# Mutations in a minibinder designed against a Planctomycetia acylphosphatase

The target was an acylphosphatase from Planctomycetia.

Target sequence: MQRQEVFFSGRVQGVGFRYTTRSIAARYAVTGYVENLPDGRVHMIAEGEPAEVKAFVRAVADEMQPNITDMKTDARAANGEFAGFTIRT

Starting binder sequence: MNEKIEEFLSITREDLTIELAYYKEQGYSKEEQERELKEHARKHVARFFKDLRAEARKKGKKGKEKSEDELEEEVDDLANFILNYVMKQ

All structures and binding effects described here were inferred by computation, and none was measured.

(1) With S to D at position 10, the modelled complex seemed about as tightly bound as the starting one. This position in binder helix 1 made no lasting contact with the target as either serine or aspartate, so the added charge had no partner there. The starting design remained the template for further mutations.

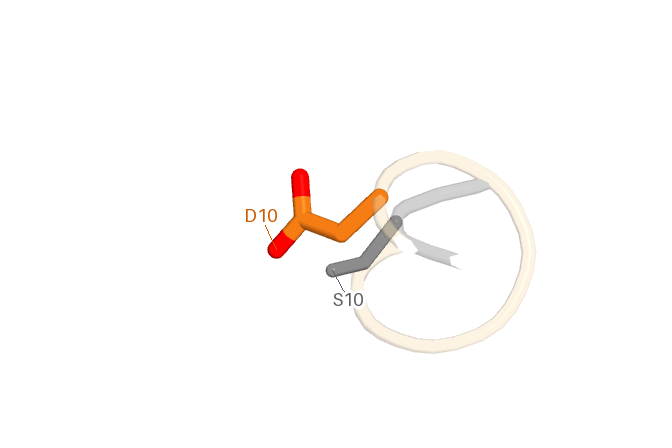
S to D at position 10, with the old side chain in gray and the new in orange; target residues, blue in other close-ups, are too distant to appear. The close-ups each come from a single predicted structure, whose polar contacts are dashed; the text counts only contacts that most of the models share.

(2) As for H to L at position 44, the binder was predicted to bind better. In helix 2, H44 had grazed target G14, V15 and G16, whereas L44 grazed only G16. New packing appeared elsewhere: binder I11 against target R18, binder H40 against target V15, and binder F48 against target Y19. A nonpolar side chain here may have let both helices settle more closely on the target. This design became the template.

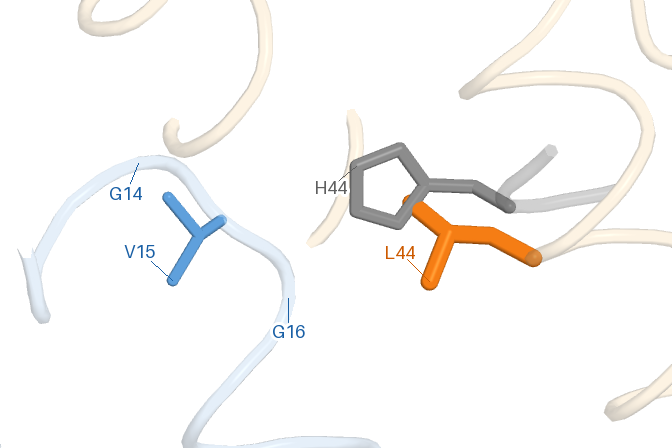
H to L at position 44, shown with target G14, V15 and G16.

(3) Q to I at position 33, when compared with the template, produced roughly equivalent predicted binding. Neither side chain at this helix 2 position engaged the target consistently, which probably explained why the change in polarity mattered little. The mutation was not kept.

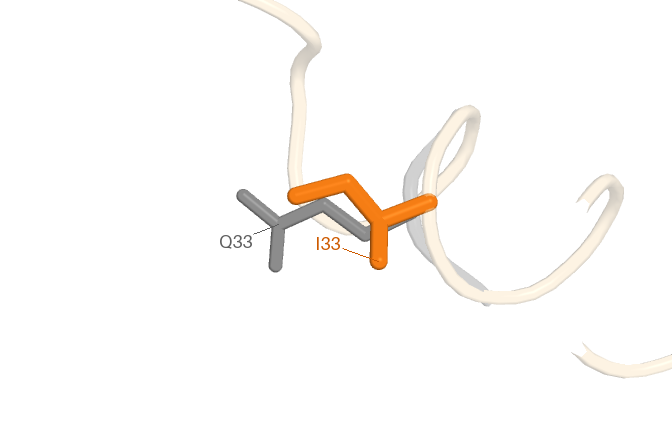
Q to I at position 33, with no target residue near enough to be drawn.

(4) With D to Y at position 15, the modelled complex seemed far more loosely bound. From helix 1, D15 had rested against target G14, hydrogen-bonded to the backbone of target G16 and formed a salt bridge with target R18. Tyrosine made no stable contact, and the binder adopted a different pose. A bulky, neutral ring apparently could not replace a small carboxylate that served both a loop backbone and a positive charge. D15 was retained.

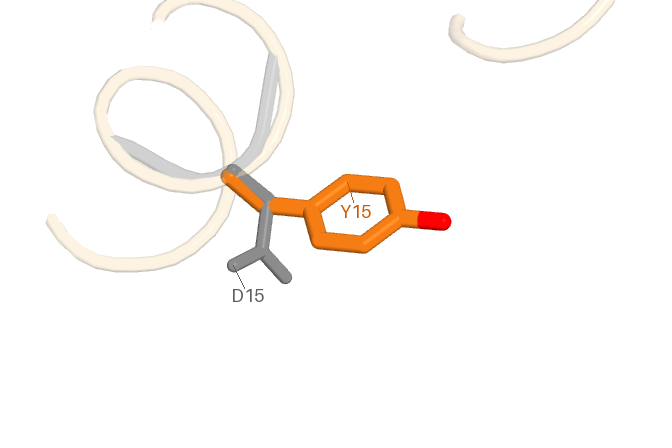
D to Y at position 15, with the old binder superimposed on the new pose and no target residue close enough to show.

(5) As for E to L at position 19, the binder was predicted to bind about as well as before. In this template, E19 in helix 1 only brushed target R11 and G14, and leucine did the same, so little seemed to be lost or gained. The template was unchanged.

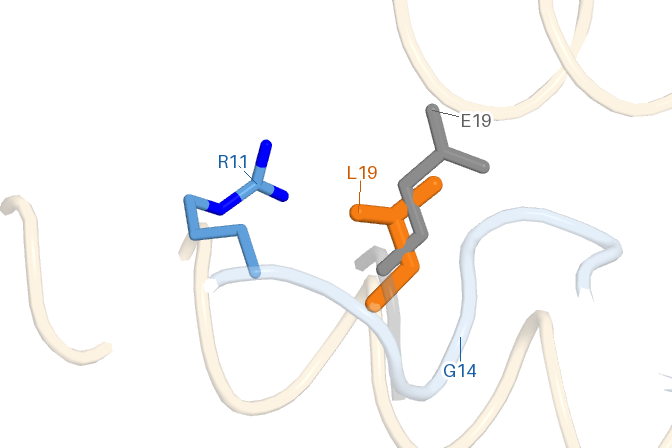
E to L at position 19, shown with target R11 and G14.

(6) I to N at position 11 produced far looser predicted binding than the template. I11, in helix 1, had lain against target R18 and I87, while asparagine kept only the I87 contact. A polar amide was probably a poor partner for that hydrophobic side chain, since burying it without hydrogen bonds is costly. The mutation was discarded.

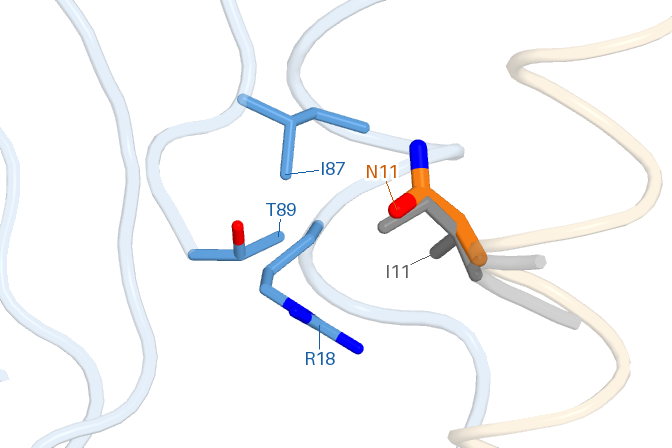
I to N at position 11, shown with target R18, I87 and T89.

(7) With E to R at position 7, the modelled complex seemed more loosely bound. E7, in helix 1, had formed a salt bridge with target R22. Arginine instead hydrogen-bonded to the backbone of target I87, and binder I11 lost its contact with target R18. The new bond apparently did not make up for reversing a charge that had complemented the target. E7 was retained.

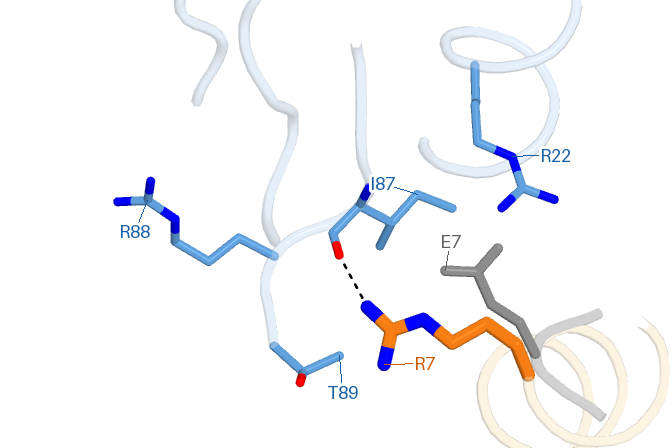
E to R at position 7, shown with target R22, I87, R88 and T89.

(8) As for I to V at position 18, the binder ended up with worse predicted binding. Both side chains reached target G14 from helix 1. Packing was even gained between binder D15 and target G16, and between binder R47 and target T20 and S23, so the contacts did not explain the decline. The smaller valine may have filled the space beside the loop less well. It was not adopted.

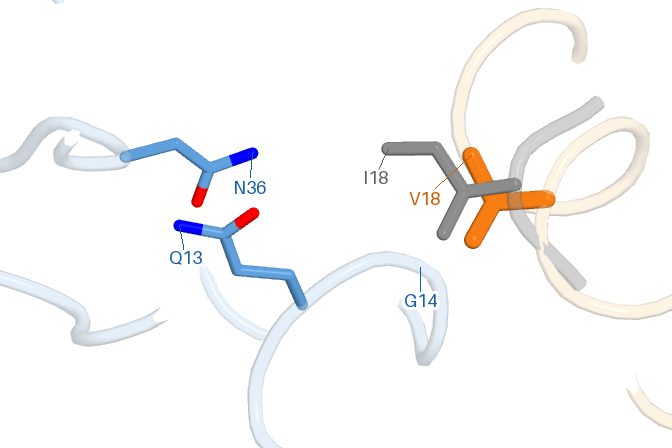
I to V at position 18, shown with target Q13, G14 and N36.

(9) I to F at position 18, when compared with the template, produced looser predicted binding. Phenylalanine kept the contact with target G14 and added one with target Q13, to no benefit. Since a smaller and a larger hydrophobic residue both fared worse, the site seemed to prefer the size and shape of isoleucine, which stayed in the template.

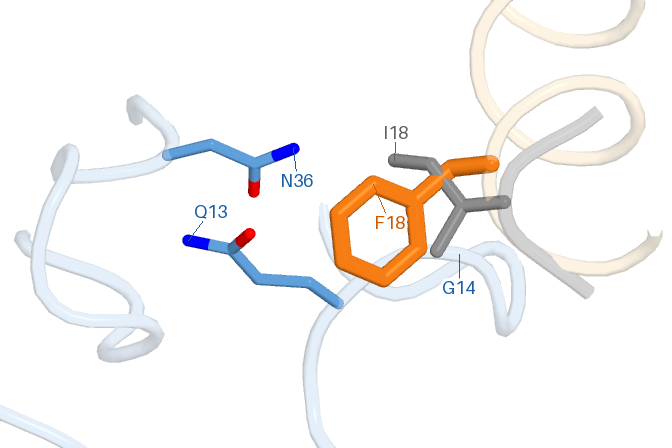
I to F at position 18, shown with target Q13, G14 and N36.

(10) With I to F at position 11, the modelled complex seemed far more loosely bound. Isoleucine had touched target R18 and I87, whereas the ring lay against target I87 and T89. Hydrophobicity alone therefore appeared insufficient, and the aromatic group may have been too bulky or too flat for the site. The mutation was dropped.

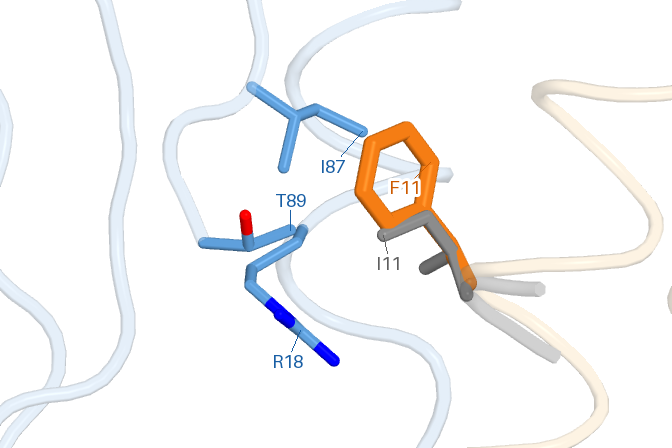
I to F at position 11, shown with target R18, I87 and T89.

(11) As for H to L at position 40, the binder was predicted to bind better. H40, in helix 2, had both packed against target V15 and hydrogen-bonded to its backbone. Leucine kept only the packing, while binder L44 settled onto target G16 and binder R47 onto target T20. A better nonpolar fit along the loop plausibly outweighed the lost hydrogen bond. This design, carrying L40 and L44, became the template.

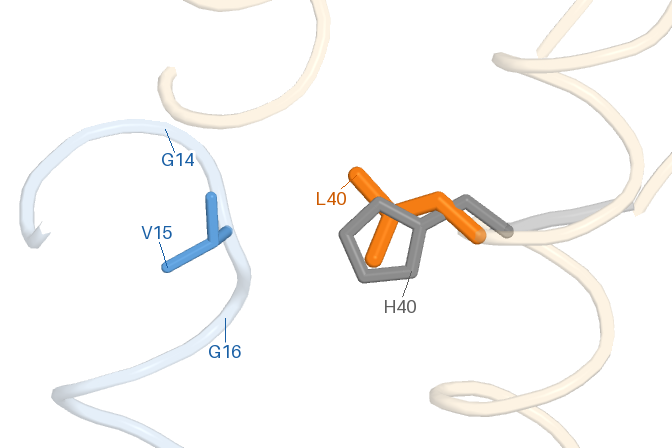
H to L at position 40, shown with target G14, V15 and G16.

(12) D to S at position 51 produced far looser predicted binding than the new template. From helix 2, D51 had hydrogen-bonded to target Y19 and S23. Serine merely skimmed target S23, and binder R47 no longer lay against target Y19. The shorter, neutral side chain probably could not span the two hydroxyl groups. D51 was retained.

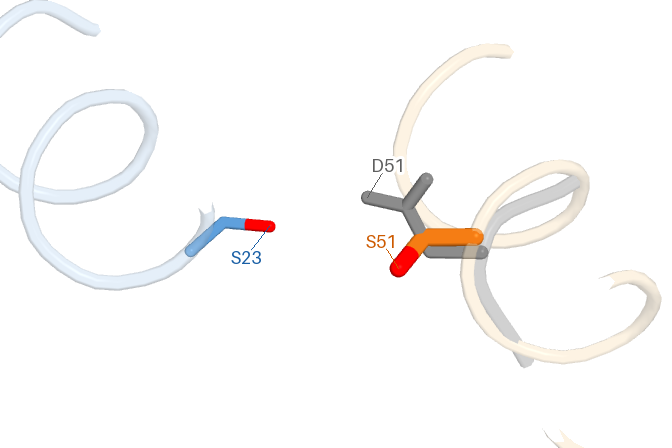
D to S at position 51, shown with target S23 and the old binder superimposed on the new pose.

(13) With D to Q at position 51, the modelled complex seemed far more loosely bound. Glutamine preserved the hydrogen bond to target S23 but not that to target Y19, which again also lost its contact with binder R47. Both replacements suggested that polarity was not enough, and that the position needed the charge or geometry of aspartate. The template was unchanged.

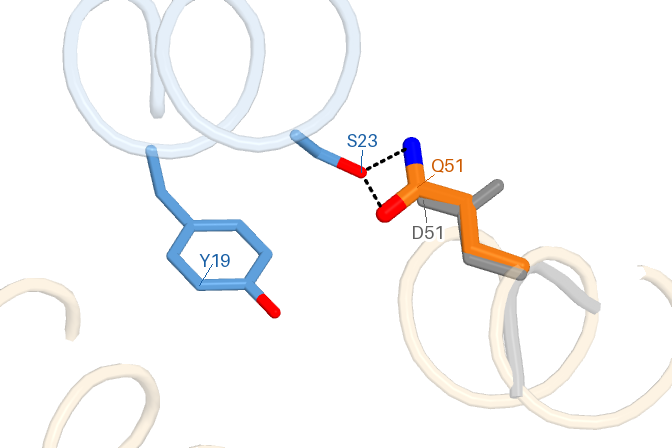
D to Q at position 51, shown with target Y19 and S23 and the old binder superimposed on the new pose.

(14) As for E to L at position 19, now made alongside L40, the binder ended up with better predicted binding. In this template, E19 had formed a salt bridge with target R11 and rested on target G14, and leucine touched both only lightly. Elsewhere, binder R47 gained a hydrogen bond to target S23 but approached the like charge of target R27. These mixed changes did not readily explain the gain. The contrast with design 5 suggested that the effect depended on position 40, the only sequence difference between the two templates. L19 was carried forward.

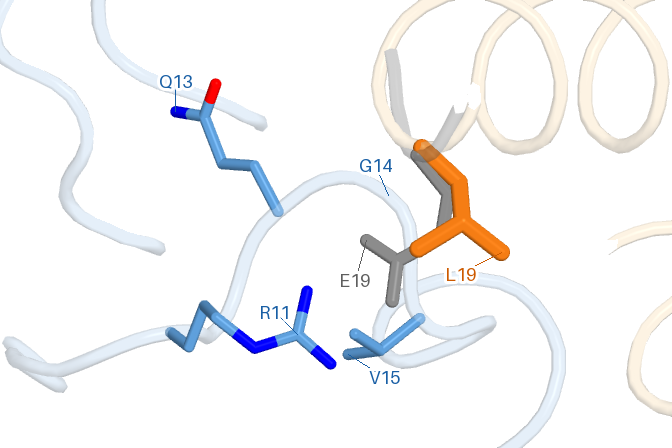
E to L at position 19, shown with target R11, Q13, G14 and V15.

(15) L to H at position 44, a return to the starting residue, produced far looser predicted binding than the template. L44 had sat against target G16, whereas histidine only grazed target V15 and G16. Packing was also lost between binder L40 and target V15, and between binder R47 and target S23. As in design 2, leucine here seemed to support contacts beyond its own, and it was retained.

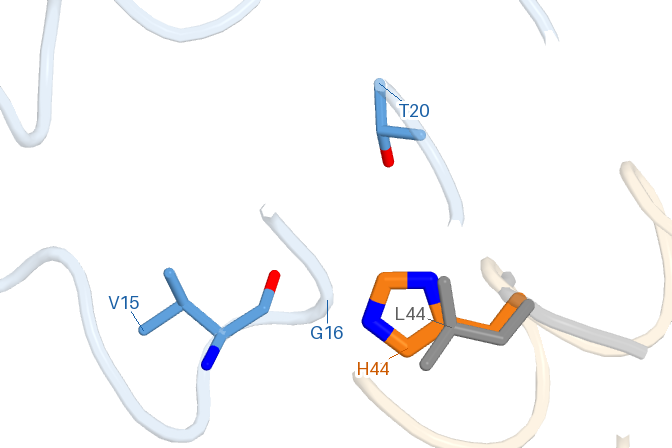
L to H at position 44, shown with target V15, G16 and T20.

(16) With I to L at position 11, the modelled complex seemed about as tightly bound as the template. Leucine kept the contact with target I87 and lost that with target R18. Because asparagine and phenylalanine had lost the same contact, their large penalties more likely reflected polarity and shape, respectively. The template kept I11.

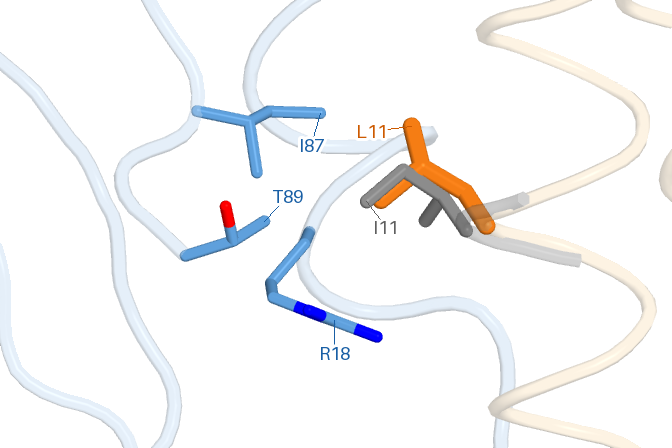
I to L at position 11, shown with target R18, I87 and T89.

The best design overall was design 14, which combined E to L at position 19 with H to L at positions 40 and 44. It was predicted to bind far better than the starting design, and its interface was modelled with confidence.

Final binder sequence: MNEKIEEFLSITREDLTILLAYYKEQGYSKEEQERELKELARKLVARFFKDLRAEARKKGKKGKEKSEDELEEEVDDLANFILNYVMKQ

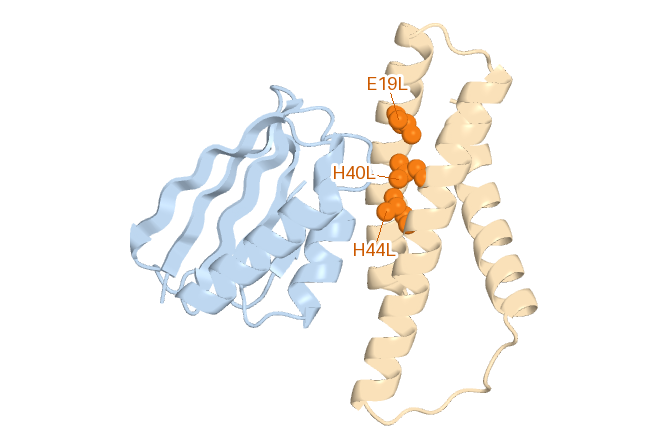
The final complex, with the target in pale blue, the binder in pale orange and the side chains that differ from the start as orange spheres.

Overall, the predictions favored a binder that met this target with well-placed acidic residues and medium-sized aliphatic ones. Aspartate was preferred at position 15, facing target G14, G16 and R18, and at position 51, bridging target Y19 and S23. Glutamate at position 7 paired with target R22. Position 11 favored isoleucine or leucine against target I87, and position 18 favored isoleucine beside target Q13 and G14. Leucine was preferred to histidine at positions 40 and 44, over target V15 and G16, while leucine at position 19 helped only once L40 was present. Binder F8, E14, Y22, R47 and F48 also contacted the target but were never varied. The predictions disfavored replacing either aspartate with the neutral residues tried, reversing the charge at position 7, placing a polar or aromatic residue at position 11, and shrinking or enlarging the side chain at position 18.